Side-chain chemistry of a nanobody against a putative Fis-like protein

The chemical problem at this site is to cover a largely helical surface that mixes oily and aromatic side chains with charged ones. Burying the first kind is generally favorable, whereas burying a charge without a partner is costly. The target is a putative Fis-like DNA-binding protein from Hahellaceae, and the binder is a nanobody. All structures and binding effects are computed, not measured, and may be mistaken.

Target sequence: MNTETLASSTTESLADTGRPSCQLYVDQKDKPGTLRDSVDQSLARYFGQLDGLEVRDIYNMVLSEVEAPLMEQTLRFTRNNQTRAAEILGLNRGTLRKKLKQYGLL

Starting nanobody: QVQLQESGGGLVQAGGSLRLSCAASGTSIALNVMGWYRQAPGKERELVASITPFGSANYADSVKGRFTISRDNAKNTVYLQMNSLKPEDTAVYYCAVSTGYTGYREEDYDYWGQGTQVTVSS

Modelled complex:
Amino acid sequence: MNTETLASSTTESLADTGRPSCQLYVDQKDKPGTLRDSVDQSLARYFGQLDGLEVRDIYNMVLSEVEAPLMEQTLRFTRNNQTRAAEILGLNRGTLRKKLKQYGLL
Amino acid sequence: QVQLQESGGGLVQAGGSLRLSCAASGTSIALNVMGWYRQAPGKERELVASITPFGSANYADSVKGRFTISRDNAKNTVYLQMNSLKPEDTAVYYCAVSTGYTGYREEDYDYWGQGTQVTVSS
């Protein structure tokens, strides 16, 4: 017997984890995914629910799921300073104001 | 053919609660943005809450913390739980669905229910 039983239940950890290996191999159901992973999983579920239904024009609906919290968190970070928020986001002020109105944040 | 049917409205005393339901047919609420709007006499219709297919909800400032939008995809039904009701919440409440838009603006909604009256007495 060896660490195999413990590794499957607790550890870890592998050459990659050990050595650059700052990573731990754990049950990933509790591990937060990347932003990209979260979006991918949500879209896979969305398209998997179509069951023959036609969808169209979902581009903005899908992008707004990321853009709205981007706007909210940036405003929170800047304490509602729209000029600083525009600089952080790389948007001109007019574009930022239009997006804020779109998301009900003005 | 998309149809939305609201129910659960009525008369309630201030401080009370109601749950509105919106049963959808001809479309799947799991795939579309769903919204609740309200219109008081002499006022413009205003957004109360919306929910995206991904579970994100948006609320009017006047109802945040008191109202909760939710959905039951298996029943193809959207709910609006309204707690701590105030006389100012008196209005006709409409369910709406947006097919292909973000659902943040009223013009994004393609189909509307007939409305259900909510009256909050003091």
């Amino acid at each position: 017997m060896n660490t195999e039983t413990l590794a499957s239940s607790t550890t870890e950890s592998l050459a990659d984890t050990g050595r650059p290996s700052c990573q731990l191999y754990v049950d990933q159901k509790d591990k937060p995914g990347t932003l990209r992973d979260s979006v991918d999983q949500s879209l896979a579920r969305y398209f998997g629910q179509l069951d023959g239904l036609e969808v169209r024009d979902i581009y903005n609906m899908v992008l707004s799921e990321v853009e709205a919290p981007l706007m909210e968190q940036t405003l929170r970070f800047t304490r509602n300073n729209q000029t600083r928020a525009a600089e952080i986001l790389g948007l001109n002020r007019g574009t930022l104001r239009k997006k804020l109105k779109q998301y009900g944040l003005l | 053919q998309v149809q939305l049917q609201e129910s659960g409205g009525g008369l309630v005393q201030a401080g009370g609660s109601l749950r509105l339901s919106c049963a959808a047919s001809g479309t799947s609420i799991a795939l579309n943005v769903m919204g609740w709007y309200r219109q008081a006499p002499g006022k413009e219709r205003e957004l109360v809450a919306s929910i995206t297919p991904f579970g994100s909800a948006n609320y009017a400032d006047s109802v945040k913390g008191r109202f909760t939008i939710s959905r039951d995809n298996a029943k193809n039904t959207v709910y609006l739980q309204m707690n701590s009701l105030k006389p100012e919440d008196t209005a006709v409440y409409y369910c709406a669905v947006s097919t292909g838009y973000t659902g943040y603006r009223e013009e994004d909604y393609d189909y509307w229910g007939q409305g259900t009256q909510v009256t909050v007495s003091s």

Numbering is sequential along each chain, with no antibody scheme applied. Every mutation is made in the binder, on the running best, which is initially the starting nanobody.

(1) T52I/P53L/Y101N changes three binder residues: T52 hydrogen-bonds to target E65, P53 rests against target Y46 and M61, and Y101 grazes M61. The predicted effect on binding is unfavorable, and the design is dropped. No reliable pose emerges. Isoleucine cannot donate threonine's hydrogen bond, which may contribute.

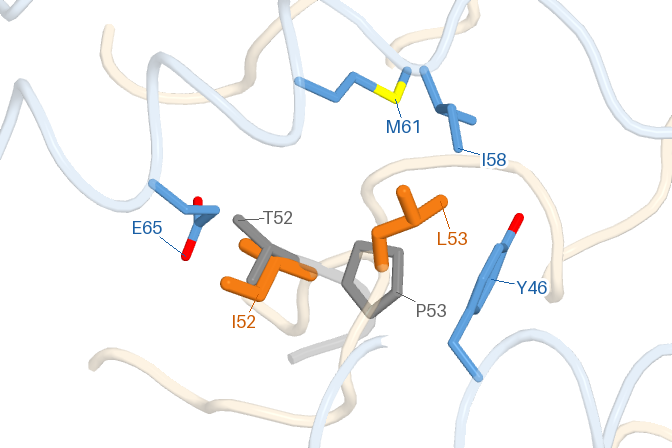
T52I and P53L near target Y46, M61 and E65, with old side chains gray, new ones orange and target residues blue. Here and below, any dashes link polar atoms that lie close in one sampled model; only those that persist from model to model count as bonds in the text.

(2) Y104F removes the hydroxyl from a CDR3 ring lying against target Y103. Under this mutation, predicted affinity hardly moves, so the running best stands. The phenylalanine keeps that contact and also meets target A68, suggesting that the hydroxyl contributes little.

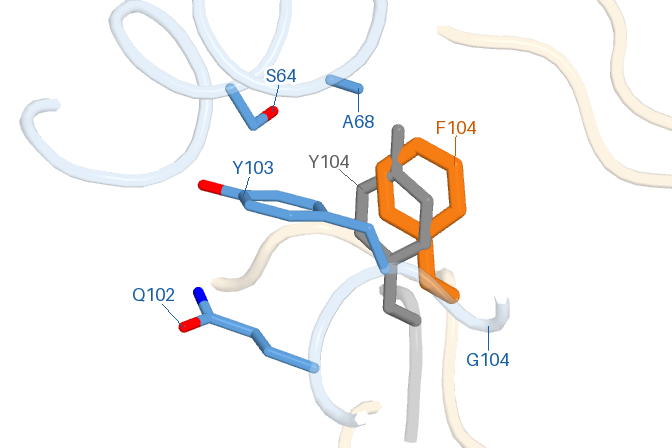
Y104F with target A68 and Y103.

(3) T52D replaces the CDR2 threonine bonded to target E65. Our model suggests that it severely hinders recognition of the target, and it is discarded. The complex has no dependable pose, probably because a hydrogen-bond donor has become a negative charge facing another negative charge.

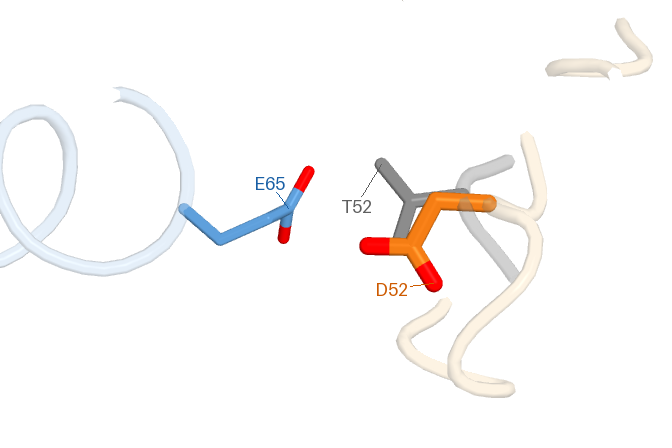
T52D beside target E65.

(4) P53I/G100H alters the proline against target Y46 and M61 and a CDR3 glycine just within reach of target R56 and D57. The pair is predicted to be binding-neutral and is not kept. I53 makes the proline's contacts, H100 only brushes target D57 and M61, and binder L31 loses target L50. The added bulk seems to buy little.

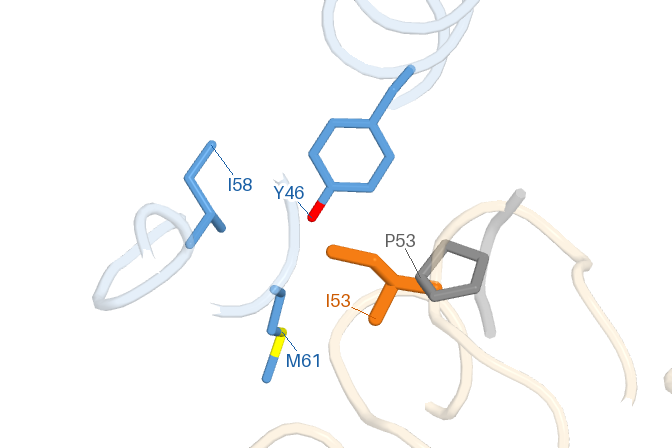
P53I with target Y46, I58 and M61.

(5) A30I/P53A enlarges a CDR1 alanine that skims target Y46 and Q49 and trims the proline against Y46 and M61. With both present, modelled binding appears enhanced, and this becomes the running best. I30 lies against target Y46, Q49 and L50, and its backbone hydrogen-bonds to Y46. Binder Y101 gains target N60 and M61, while A53 makes only faint contact and L31 loses L50. Better coverage of the oily patch is a plausible cause, although neither mutation is tested alone.

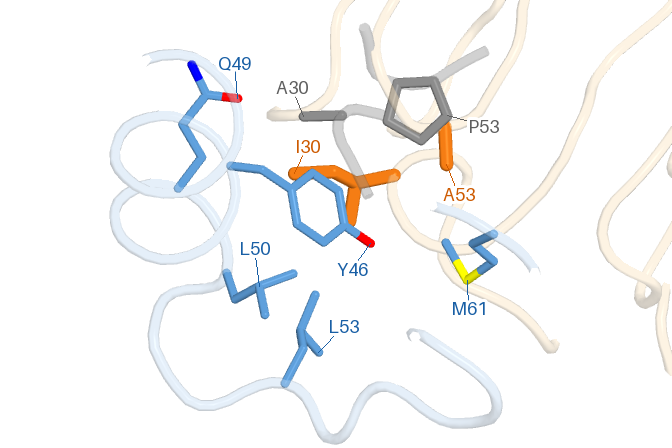
A30I and P53A with target Y46, Q49, L50 and M61.

(6) T52I/F54L/Y104L replaces the donor to target E65, the CDR2 ring nestled among target L43, Y46, M61, V62 and E65, and the tyrosine against target Y103. The computed effect on binding is strongly unfavorable, and the design is dropped. No credible pose is found. T52I is shared with design 1, making it a suspect but not a demonstrated cause.

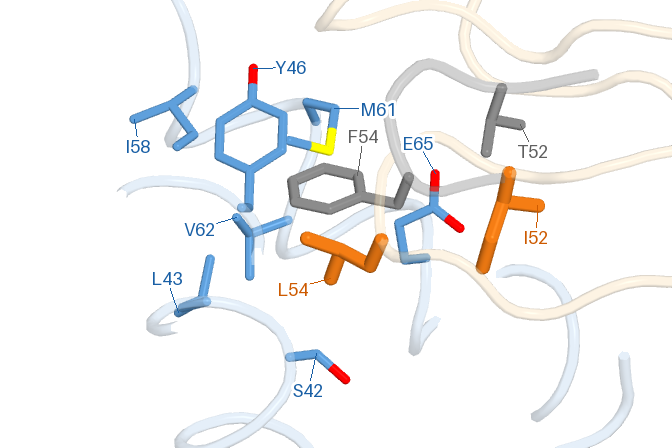
T52I and F54L with target L43, Y46, M61, V62 and E65.

(7) F54R changes only the ring in that pocket of target L43, Y46, M61, V62 and E65. Under this mutation, predicted affinity falls steeply, leaving the running best unchanged. The pose becomes uncertain. Although E65 is nearby, the pocket is mostly nonpolar and probably cannot compensate for stripping water from arginine.

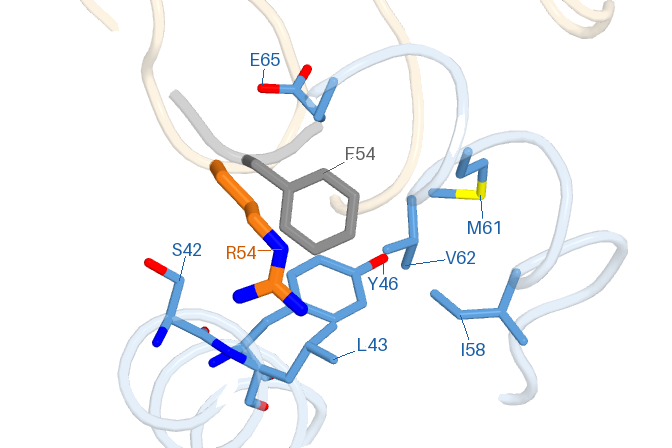
F54R laid onto the earlier design's pose, among target L43, Y46, M61, V62 and E65.

(8) S56G/A57T/G103A changes a CDR2 serine that hydrogen-bonds to target E65 and two residues with no stable target contact. Our model suggests that it greatly hinders recognition, and it is discarded. G56 scarcely reaches E65, while T57 and A103 gain no partner. The missing hydroxyl may matter, as may altered loop shapes.

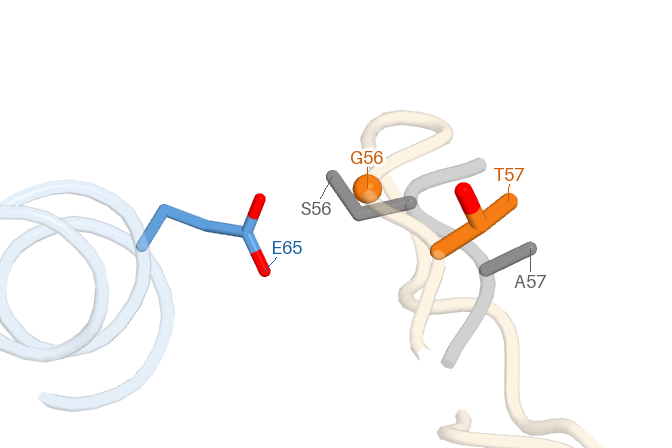
S56G and A57T near target E65.

(9) S28R/A53P/Y104R replaces a CDR1 serine grazing target L53, the alanine loosely touching target Y46 and M61, and the tyrosine against target Y103. The combination is a predicted gain for binding and becomes the running best. R28 lies against L53, and the restored proline regains its packing. R104 keeps Y103 and forms a salt bridge with target E72, while binder T102 meets target Q102 and hydrogen-bonds to its backbone. Arginine's long stem and charged tip suit an aromatic residue beside an acid, but the credit cannot be divided.

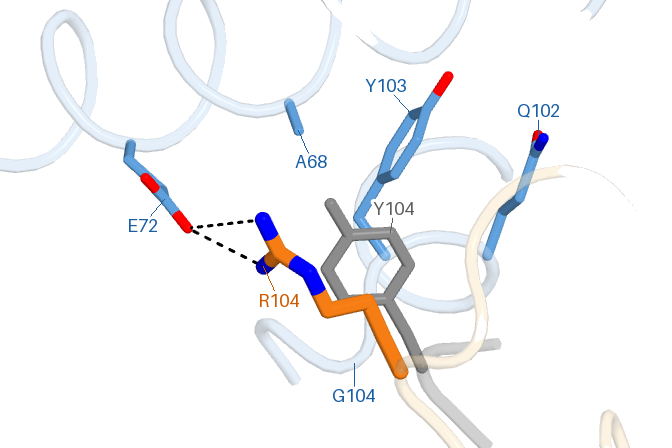
Y104R with target E72, Q102 and Y103.

(10) F54L/S56N/Y59N alters the pocket ring, the serine bonded to target E65, and a tyrosine without lasting target contact. With these present, modelled binding appears diminished, and they are not kept. N56 preserves the hydrogen bond, but L54 misses target L43 and V62. Binder L31 and T102 lose target V55 and Q102, respectively, while R104 and R105 gain target A68 and G104. No single cause stands out.

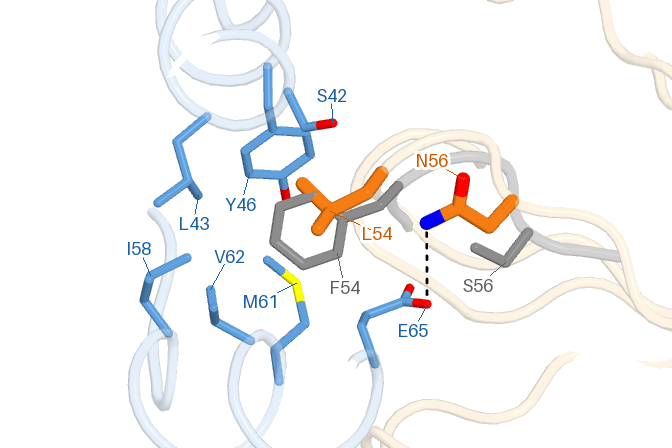
F54L and S56N with target L43, Y46, M61, V62 and E65.

(11) R104K/R105Q replaces two CDR3 arginines, one paired with target E72 and lying on Y103, the other against target Q102. The predicted effect on binding is strongly unfavorable, and both arginines stay. K104 loses the salt bridge and only skims Q102 and Y103, and Q105 finds no stable partner. Binder T102 also lets go of those two residues, although N73 gains a hydrogen bond to target Q49. Keeping a positive charge at 104 seems insufficient to hold this loop in place.

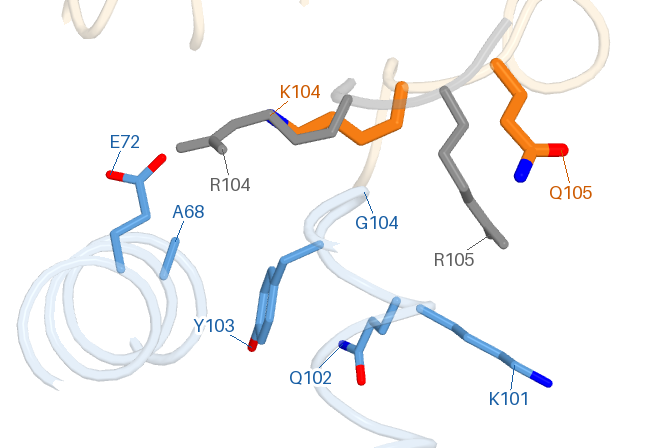
R104K and R105Q with target E72, Q102 and Y103.

(12) F54L alone shrinks the side chain among target L43, Y46, M61, V62 and E65. Under this mutation, predicted affinity is about the same, and phenylalanine is retained. Leucine keeps these contacts except V62, while binder T102 loses its packing against target Q102. The pocket apparently needs nonpolar bulk more than aromaticity, so F54L alone is unlikely to explain designs 6 and 10.

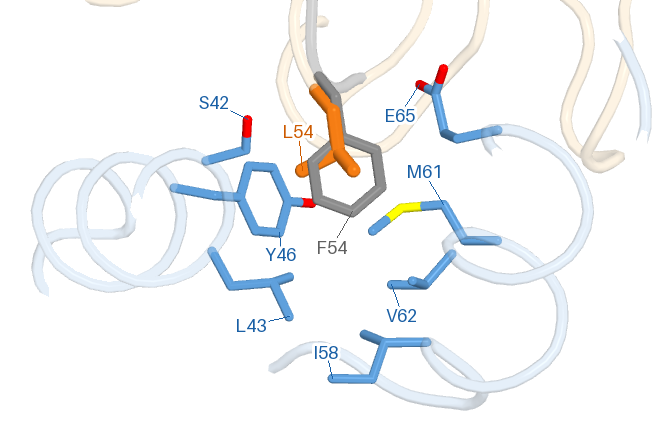
F54L with target L43, Y46, M61, V62 and E65.

(13) T52Y/Y59K/R105G changes the donor to target E65, the noncontacting tyrosine, and the arginine against target Q102. Our model suggests that it hinders recognition, and it is dropped. The pose shifts: Y52 barely reaches E65, K59 and G105 lack stable contacts, and binder T102 loses Q102. Binder Y101 trades target N60 for a hydrogen bond to the target R56 backbone, and binder N73 bonds to target Q49. Tyrosine may be too long to stand in for threonine.

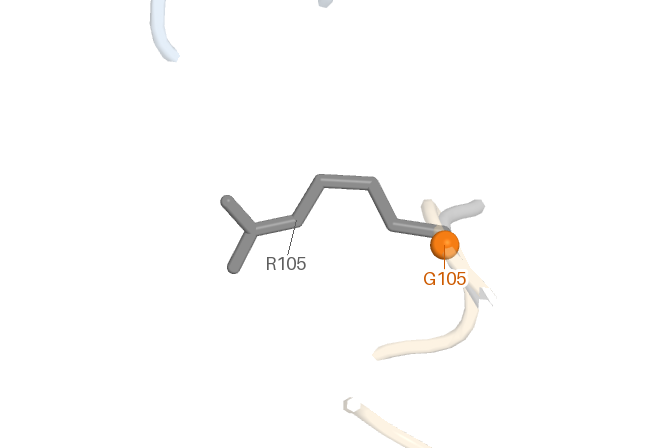
R105G, with the old binder laid onto the new pose and no target residue close enough to draw.

(14) Y59S/R105K again alters the noncontacting tyrosine and the arginine against target Q102. The pair is a predicted loss for binding and is discarded. S59 makes no stable contact, K105 only brushes target K101, and binder T102 loses target Q102 and Y103. T102 loses Q102 in every R105 variant, suggesting that this arginine supports the loop, though it is never changed alone.

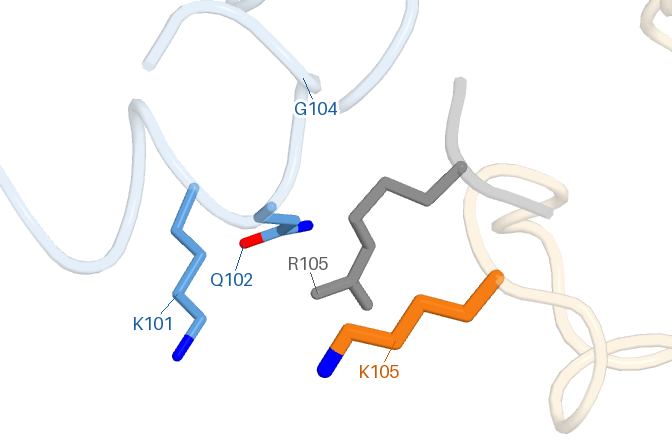
R105K with target K101, Q102 and G104.

(15) G103A adds a methyl to a CDR3 residue with no stable target contact. In its presence, modelled binding appears diminished, so glycine stays. Alanine gains no partner, and contacts do not explain the result. The loop may need a backbone geometry that glycine adopts more easily, which could also contribute to design 8.

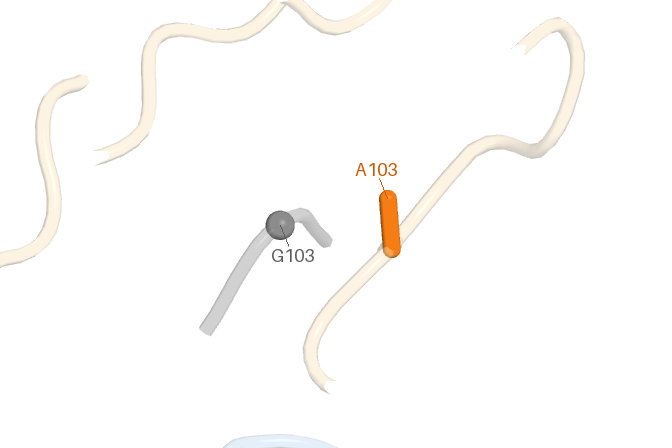
G103A, with no target residue close enough to draw.

(16) T102I replaces a threonine that touches target Q102 and Y103 and hydrogen-bonds to the Q102 backbone. The predicted effect on binding is favorable, and this becomes the running best. Isoleucine gives up the hydrogen bond but keeps both neighbors. A larger nonpolar surface against the tyrosine ring probably outweighs that loss.

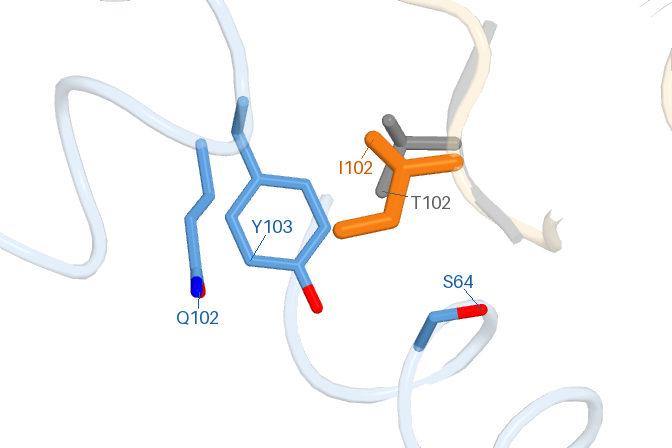
T102I with target S64, Q102 and Y103.

(17) R28A/S56T/R104S changes the arginine against target L53, the serine bonded to target E65, and the arginine engaging target E72 and Y103. Under these mutations, predicted affinity moves downward, and they are dropped. A28 and T56 keep their partners, and S104 still touches Y103 and bonds to its backbone, but the salt bridge is gone. That loss is a plausible cause. Binder Y101 and R105 also lose target D57 and K101, respectively, while Y101 and I102 gain target S64.

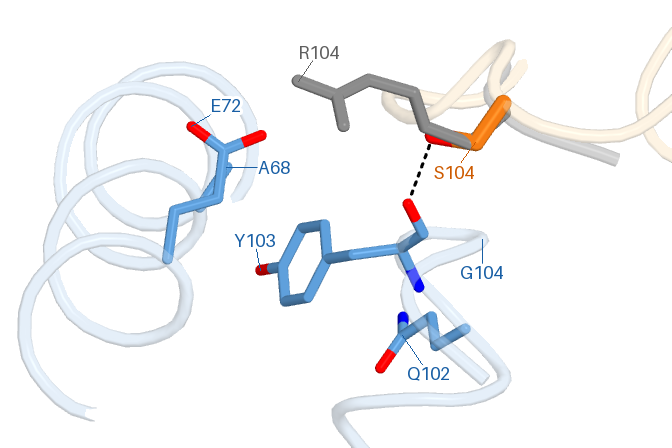
R104S with target E72, Q102 and Y103.

(18) I30M/L31M replaces the CDR1 residues covering target Y46, Q49 and L50 and, at 31, target V55. Our model suggests that the pair hinders recognition, so the running best stands. M30 keeps the same contacts, and M31 moves from V55 to target L53. Binder Y101 loses target D57, while R105 gains target Q102. These exchanges explain little, though flexible methionines may cost more to immobilize than branched side chains.

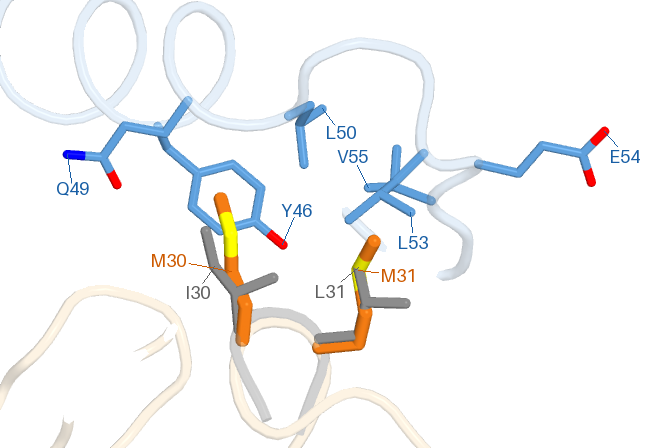
I30M and L31M with target Y46, Q49, L50, L53 and V55.

The overall best is design 16, which carries S28R/A30I/T102I/Y104R. It is predicted to bind far better than the starting nanobody, with a confidently modelled interface.

Final nanobody: QVQLQESGGGLVQAGGSLRLSCAASGTRIILNVMGWYRQAPGKERELVASITPFGSANYADSVKGRFTISRDNAKNTVYLQMNSLKPEDTAVYYCAVSTGYIGRREEDYDYWGQGTQVTVSS

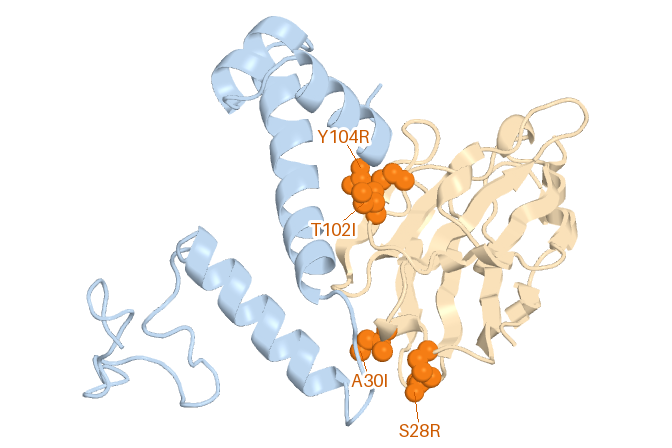
The final complex, with the target pale blue, the binder pale orange and side chains that differ from the start as orange spheres.

Against this target, the predictions favor nonpolar packing flanked by well-placed polar partners. Binder F54 fills the pocket around target L43, Y46, M61 and V62, with leucine a tolerable substitute. Branched I30 and L31 cover target Y46, L50 and V55, while P53 and Y101 lie against target M61. Target E65 is best served by the small donors T52 and S56. In CDR3, the predictions favor isoleucine at 102 against target Q102 and Y103, glycine at 103, arginine at 104 reaching target E72 and, less certainly, arginine at 105. They disfavor an acid at 52, arginine at 54 and alanine at 103. Combinations that remove a donor to E65 or replace either of these CDR3 arginines, even with lysine, are also predicted to bind less well.